A phenylalanine in a loop, just ahead of a strand rich in leucine and isoleucine, marked the site on the target, a PilZ domain-containing protein from Sphingobium. The binder was a nanobody, numbered here sequentially along its chain. No binding was measured; every structure and effect described came from a prediction model.

Target sequence: MSYNEGDSPRSGGRDSMFLLAILRDVQGKELGKAIVRNLSATGMLAEGSFDLKRGDIVRFALGQAGELSGEVMRVEEGRCGIQFHREIDPAAARRRIGSRAPSAASPQTLKK

Starting nanobody: QVQLVESGGGLVQAGGSLRLSCAASGYISSIDLMGWFRQAPGKEREGVAAMITDSGTTLYADSVKGRFTISRDKGKNTVYLQMDSLKPEDTATYYCAALKLDEGDNNIYQWGQGTQVTVSS

Predicted starting complex, target first:
């Protein structure tokens, strides 16, 4: 039994394989919700139903990585690949806003 | 607040089928995704299937694609997991989950109590 499984399914055990984000256009209009896959420092695969084209710019928030924007690099049925305009810490994207803050001076702010 | 009640688990032989149900009560308008997770002894909980509430978009773990189907009863707050061609490796406790995005876009999970699925060889 792992440390997390000492708890019930509603305990603090982390289970973020399905990370959900709201995608918005540059005016802030909601385009839809996406399940985030293949999250990396530079991009993600967004699964959902969107009317997006290669080259479109989208905005979204990912946990402690904060508000981000990116470019749609490819579109497939039910998914699109998004390249971020700045690098992020993928672990921070999975941490909730309001969690205990990490140390100061995040490298992410230096790359914009 | 949302309450989730799973049913439909049990013992089945390999190659068999089961259908899990998850009835959601409370308020549903606050749910952004419903899905199924599973956890085998000694392993981490893993996502199995999910459906985005607004669009009906579905997503499956690679290990279950083509064998499992998530669906939802139109007009009702019940989500199903049809599990076909079951394998011993599918043995686990299966959890229904509801996910809400809060005002900071944090992912907040609510979990059911779980239902046991045991697949014998």
């Amino acid at each position: 039994m792992s440390y997390n499984e000492g708890d019930s399914p509603r305990s603090g055990g982390r289970d973020s394989m399905f990370l959900l984000a709201i995608l918005r256009d540059v005016q802030g209009k909601e385009l839809g919700k996406a399940i985030v896959r293949n999250l990396s420092a530079t991009g993600m695969l967004a699964e959902g139903s969107f009317d997006l084209k290669r080259g479109d710019i989208v905005r979204f928030a990912l946990g402690q990585a904060g508000e981000l924007s990116g470019e749609v690099m490819r579109v497939e049925e039910g998914r699109c690949g998004i390249q971020f305009h700045r690098e992020i810490d993928p672990a921070a994207a999975r941490r909730r806003i309001g969690s205990r803050a990490p140390s100061a001076a995040s490298p992410q702010t230096l790359k914009k | 607040q949302v309450q989730l009640v799973e049913s439909g688990g049990g013992l089945v032989q390999a190659g068999g089928s089961l259908r899990l149900s998850c009835a959601a009560s409370g308020y549903i308008s606050s749910i952004d995704l419903m899905g199924w997770f599973r956890q085998a002894p000694g392993k981490e909980r893993e996502g199995v299937a999910a459906m985005i509430t607004d669009s009906g978009t579905t997503l499956y773990a690679d290990s279950v694609k083509g064998r499992f189907t998530i669906s939802r009863d139109k007009g009702k707050n019940t989500v199903y997991l049809q599990m076909d061609s079951l394998k011993p490796e599918d043995t686990a406790t299966y959890y229904c989950a509801a996910l809400k995005l809060d005002e900071g876009d944090n992912n907040i999970y609510q979990w059911g109590q779980g239902t046991q699925v045991t697949v014998s060889s």

In the starting model, binder Phe37, Ala50 and Leu59 surrounded that phenylalanine, target Phe18, while binder Leu33, Ile52, Leu99 and Leu101 gathered around target Leu20. Salt bridges joined binder Asp32 and Asp54 to target Lys33, and binder Asp105 to target Arg24. Each mutant was made from the running best and compared with it. All substitutions were in the binder, and target residues are identified as such.

## Mutant 1

Ser55→Arg + Leu99→Phe presumably made the binder far inferior to the running best at binding the target. Ser55 in CDR2 had made no lasting contact, whereas Leu99 in CDR3 had rested against target Leu20. The mutant could not be placed on the target with confidence. An aromatic ring may have crowded the hydrophobic centre, but its effect could not be separated from that of the arginine.

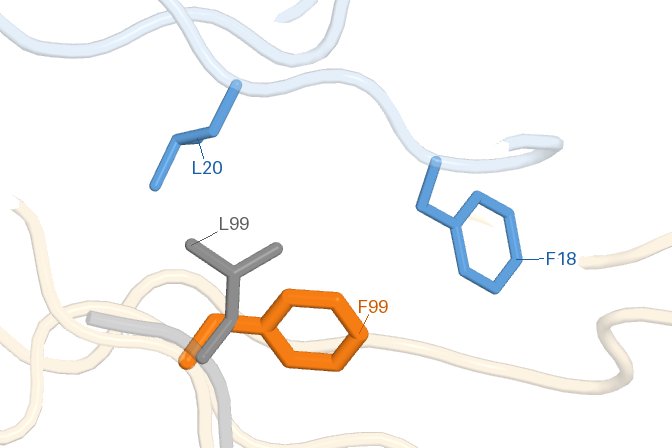
Leu99→Phe near target Phe18 and Leu20, overlaid on the earlier pose, with the old side chain gray, the new one orange and target residues blue. In every panel, a dashed line is a polar contact in that particular model; the text counts only contacts that most of the models share.

## Mutant 2

Asp54→Asn yielded a binder predicted to grip the target less firmly than the running best. The CDR2 aspartate had formed a salt bridge with target Lys33, which the asparagine only grazed. Since the two side chains are similar in size, the missing negative charge was the likely cause.

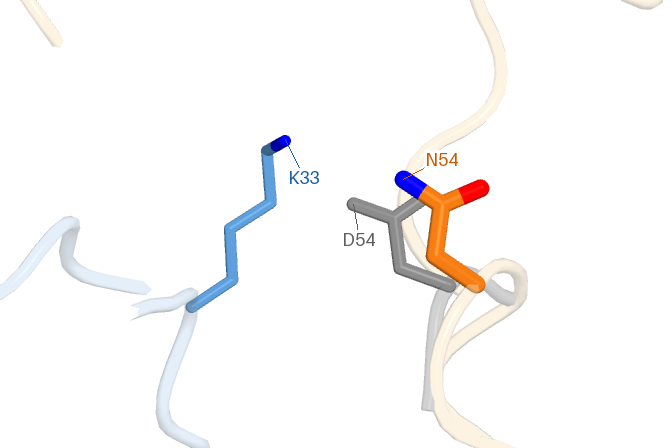
Asp54→Asn beside target Lys33.

## Mutant 3

Predicted affinity for the Tyr109→Arg mutant went down. Tyr109 in CDR3 had hydrogen-bonded to the backbone of target Phe18, but the arginine found no stable partner. Binder Asp105 also lost its salt bridge to target Arg24, and binder Asn106 its hold on target Arg96 and Ile97, suggesting that the change unsettled more of the loop.

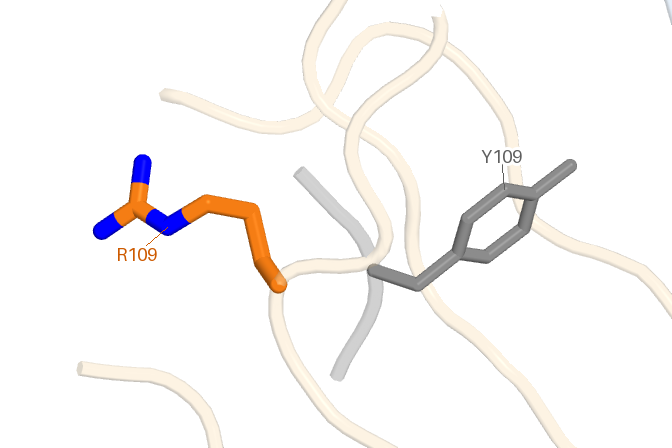
Tyr109→Arg, with the old binder overlaid on the new pose and no target residue near enough to draw.

## Mutant 4

Modelled binding improved after Asp105→Glu, and this mutant became the running best. The CDR3 glutamate kept the salt bridge to target Arg24 and additionally lay against target Ile22. Its extra methylene probably supplied nonpolar contact while preserving the charge pair. In the framework, the backbone of binder Arg45 gained a hydrogen bond to target Ser16.

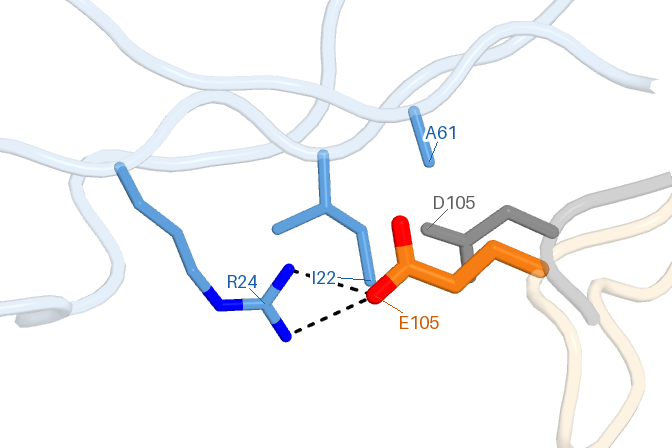
Asp105→Glu with target Ile22, Arg24 and Ala61.

## Mutant 5

The expected effect of Leu101→Tyr + Asn106→Phe on affinity was strongly detrimental. Leu101 had touched target Leu20, Ile22 and Lys33; the tyrosine retained only Ile22. Asn106 had contacted target Arg96 and hydrogen-bonded to the backbone of target Ile97. The phenylalanine instead met target Leu20, Ala21 and Lys33, with its own backbone bonded to target Arg96. The binder adopted another pose, perhaps because CDR3 could not accommodate the rings, though neither substitution could be blamed individually.

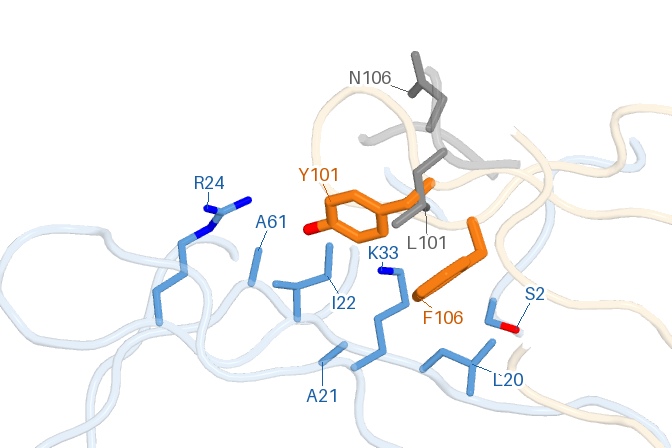
Leu101→Tyr + Asn106→Phe near target Leu20, Ala21, Ile22 and Lys33, with the old binder overlaid on the new pose.

## Mutant 6

Tyr109→Arg, now alongside Glu105, presumably left the binder inferior to the running best in binding. The arginine kept the hydrogen bond to the backbone of target Phe18 but lacked the tyrosine's contact with target Met17. Binder Arg45 and Gly47 lost their hydrogen bonds to target Ser16. Gains elsewhere, including a salt bridge between binder Asp102 and target Arg96, apparently did not compensate.

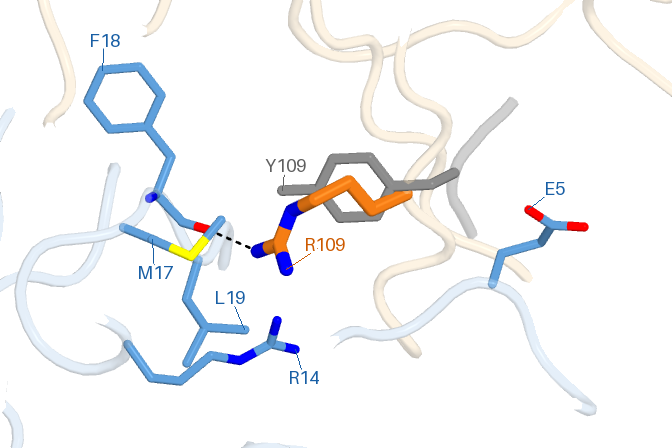
Tyr109→Arg with target Arg14, Met17, Phe18 and Leu19.

## Mutant 7

Tyr109→Val gave a binder computed to hold the target much less firmly than the running best. The valine, short and without a polar group, reproduced neither the contact with target Met17 nor the bond to the backbone of target Phe18. The binder moved and formed some new CDR3 contacts, but its Leu101 left target Lys33 and its Glu105 left target Ile22. The tyrosine may therefore have helped to seat the whole loop.

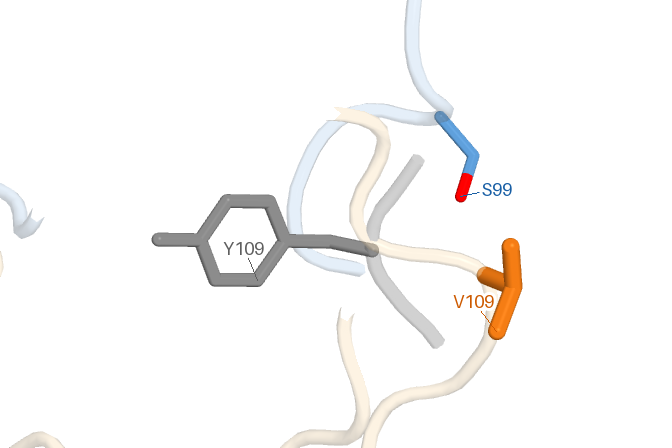
Tyr109→Val with target Ser99, the old binder overlaid on the new pose.

## Mutant 8

Predicted affinity for the Leu101→Val mutant fell sharply. The shorter CDR3 side chain still touched target Leu20 and Ile22 but no longer reached target Lys33, which also lost contact with binder Ile52. Hydrophobicity alone seemed insufficient here; leucine's length and shape probably let it meet the nonpolar stem of the lysine as well.

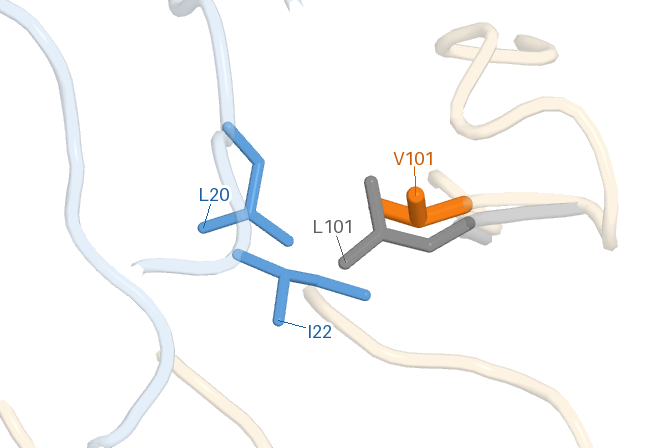
Leu101→Val with target Leu20 and Ile22, the old binder overlaid on the new pose.

## Mutant 9

Computed binding improved after Gly104→Ser, which was carried forward. The CDR3 glycine had only brushed target Ile97, whereas the serine settled against it. A small side chain may have added contact surface or restrained a flexible part of the loop.

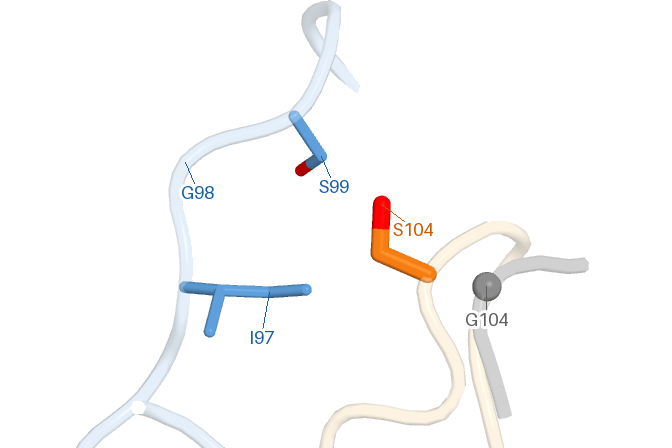
Gly104→Ser beside target Ile97, Gly98 and Ser99.

## Mutant 10

The predicted effect of Asp54→Tyr on affinity was detrimental. The tyrosine leaned on target Lys33 without replacing the salt bridge, and binder Ile52 lost contact with target Leu20, Lys33 and Ala34. Small gains at binder Asp32 and Leu101 did not offset this. As with asparagine, removing the charge appeared costly, even though the aspartate had lain near the like-charged target Glu30.

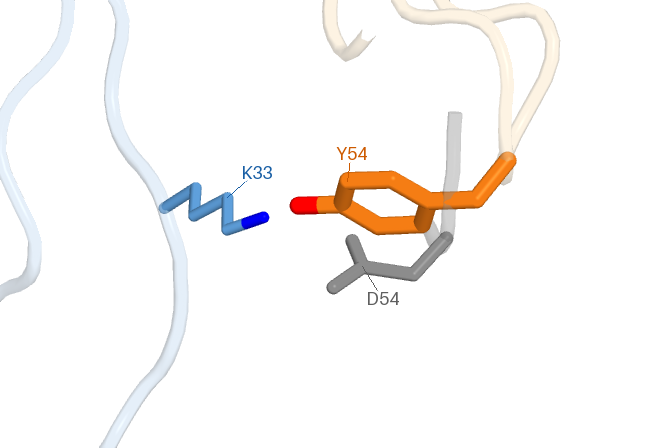
Asp54→Tyr beside target Lys33.

## Mutant 11

For target binding, Lys100→Ile presumably made the binder inferior to the running best. Neither side chain at this CDR3 position made persistent contact. The binder nevertheless shifted, losing the links from its Gly47 to target Ser16, its Ser104 to target Ile97 and its Asn106 to target Arg96. The β-branched residue may have altered the loop's shape.

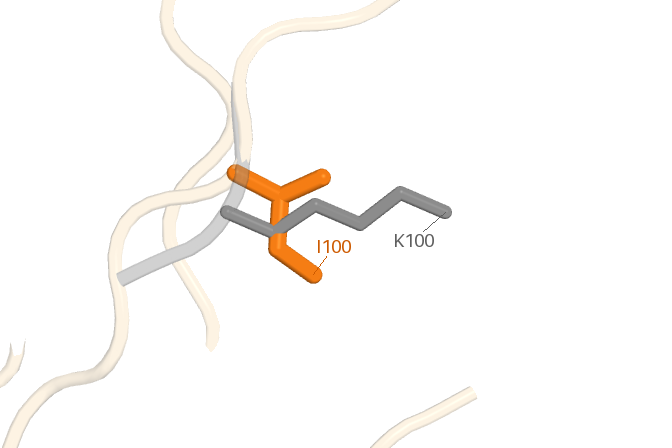
Lys100→Ile, with no target residue near enough to draw.

## Mutant 12

Thr53→Val yielded a binder expected to grip the target about as firmly as the running best, and it was not retained. Neither residue engaged the target from this CDR2 position, so exchanging a hydroxyl for a methyl group plausibly mattered little.

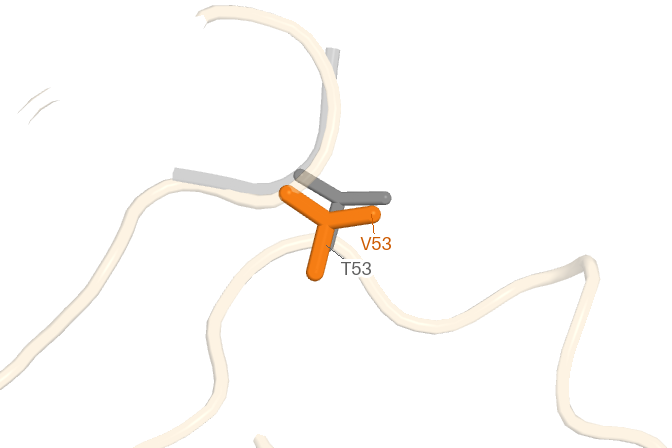
Thr53→Val, with no target residue within drawing range.

## Mutant 13

Predicted affinity for the Asp102→Glu mutant declined. Neither acid had a consistent target partner, although nearby in CDR3, binder Ser104 lost contact with target Ile97. The contacts did not explain how the longer side chain brought this about.

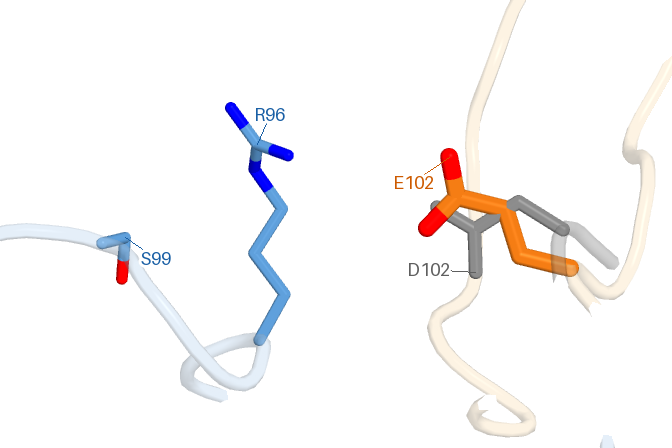
Asp102→Glu near target Arg96 and Ser99.

## Mutant 14

Modelled binding improved after Leu59→His + Gly104's replacement being changed in turn, Ser104→Asp, and both substitutions entered the running best. In CDR2, His59 preserved the leucine's contacts with target Phe18, Ile35 and Arg37 and turned a simple contact with target Glu47 into a hydrogen bond. Imidazole offers both a flat face and polar nitrogens, which suits such a mixed patch. Asp104 touched target Ile97 more lightly than serine had. The contacts pointed toward the histidine, but this mutant did not separate the two effects.

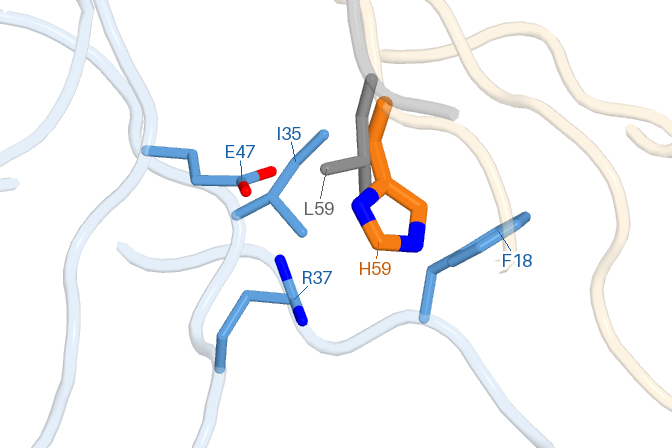
Leu59→His with target Phe18, Ile35, Arg37 and Glu47.

## Mutant 15

The computed effect of Thr53→Val + Tyr109→Arg on affinity was detrimental. Position 53 remained out of contact. Arg109 lay against target Phe18 and bonded to its backbone but gave up target Met17, while binder His59 drew closer to target Glu47. Given the earlier single substitutions, the arginine was the likelier cause.

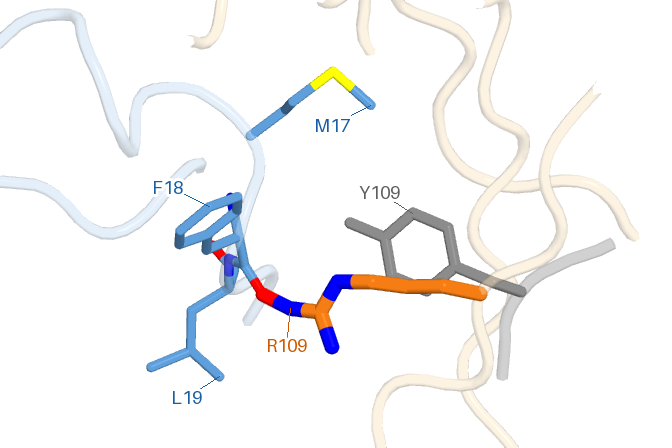
Tyr109→Arg with target Met17, Phe18 and Leu19.

## Mutant 16

Thr53→Val + His59→Leu presumably rendered the binder inferior to the running best in binding. The restored leucine touched target Phe18, Ile35, Arg37 and Glu47, but the hydrogen bond to Glu47 disappeared and the binder changed position. Val53 again made no stable contact and had earlier been about neutral alone, so the result supported a contribution from His59.

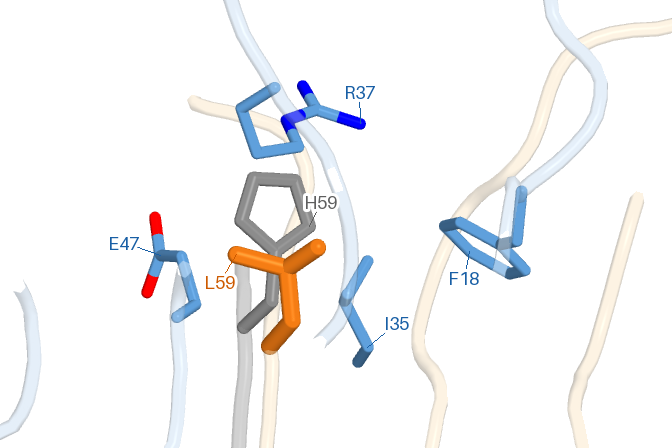
His59→Leu with target Phe18, Ile35, Arg37 and Glu47.

## Mutant 17

Lys100→Ile + Tyr109→Arg produced a binder predicted to hold the target less firmly than the running best. Ile100 stayed clear of the target. Arg109 kept the bond to the backbone of target Phe18 but exchanged target Met17 for the similarly charged target Arg96. The binder was displaced, its Gly47 releasing target Ser16 and its Asn106 releasing target Arg96 and Ile97. Each substitution had been unfavorable alone, and both may have contributed.

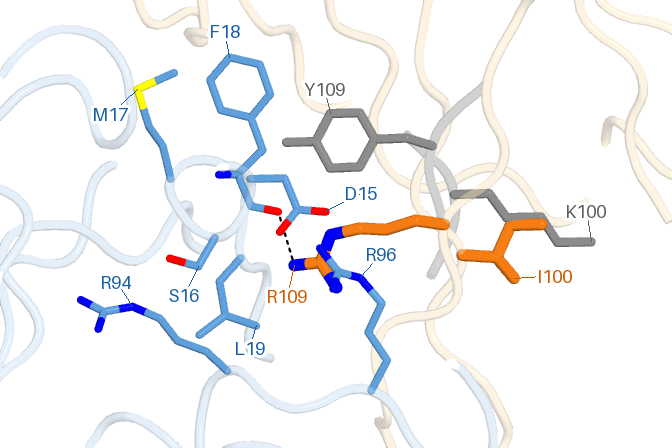
Lys100→Ile + Tyr109→Arg near target Ser16, Met17, Phe18 and Arg96.

## Mutant 18

Predicted affinity went down for Tyr109→Arg alone in the His59 and Asp104 background. This time the arginine preserved both the contact with target Met17 and the bond to the backbone of target Phe18, and binder His59 gained closer contact with target Glu47. The contacts thus did not account for the decline. A rigid, neutral ring may simply have suited the position better than a flexible cation.

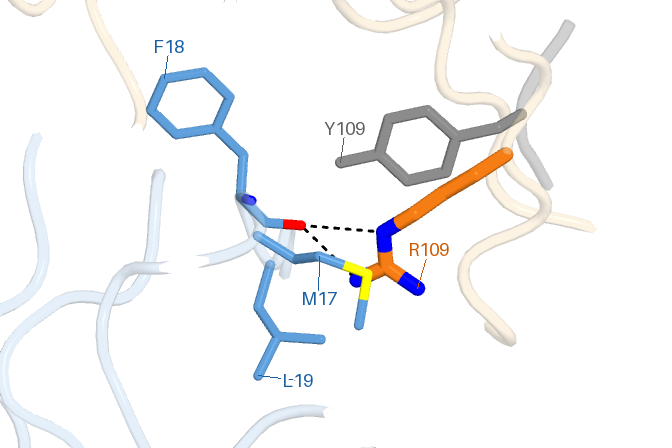
Tyr109→Arg beside target Met17, Phe18 and Leu19.

## Mutant 19

Modelled binding deteriorated markedly after Gly35→Arg. The CDR1 glycine had made only glancing contact with target Phe18. The arginine pressed against that ring, but the binder shifted: its Phe37 and Trp111 lost target Met17, and its Gly47 lost the backbone bond to target Ser16. The glycine had probably left room that the target loop needed.

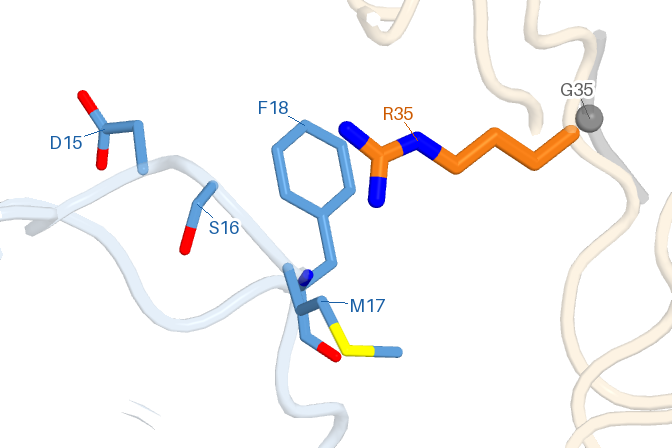
Gly35→Arg near target Ser16, Met17 and Phe18, with the old binder overlaid on the new pose.

## Resulting design

The best design overall was mutant 14, which differed from the start by Leu59→His + Gly104→Asp + Asp105→Glu. It was predicted to bind far better than the starting nanobody, and its interface was modelled with confidence.

Final nanobody: QVQLVESGGGLVQAGGSLRLSCAASGYISSIDLMGWFRQAPGKEREGVAAMITDSGTTHYADSVKGRFTISRDKGKNTVYLQMDSLKPEDTATYYCAALKLDEDENNIYQWGQGTQVTVSS

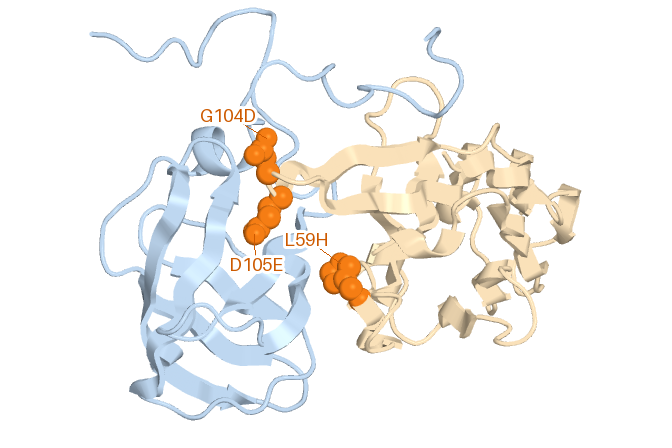
The final complex, with the target pale blue, the binder pale orange and side chains differing from the start as orange spheres.

The predictions favored a closely fitted hydrophobic centre. Binder Leu33, Ile52, Leu99 and Leu101 covered target Leu20 and its neighbors, with leucine preferred to valine at 101. Binder Phe37, Ala50, Tyr109 and Trp111 lined target Met17 and Phe18; tyrosine outperformed arginine and valine at 109, and glycine outperformed arginine at 35. Binder Gly47, Asn106, Asn107 and Tyr109 hydrogen-bonded to the target backbone.

Around that centre, the models favored acids facing the target's basic residues: Asp54, accompanied by Asp32, at target Lys33, and the longer Glu105 spanning target Ile22 and Arg24. They also appeared to favor histidine at 59, able both to contact target Phe18 and to bond with target Glu47. Serine improved on glycine at 104, while the separate value of aspartate there remained unknown.

The predictions argued against neutralizing position 54, shortening 101, crowding target Phe18 and replacing Tyr109. Mutants with new aromatic rings in CDR3 fared poorly, although these were tested only in combinations. Even CDR3 residues without lasting target contact, Lys100 and Asp102, were better left unchanged.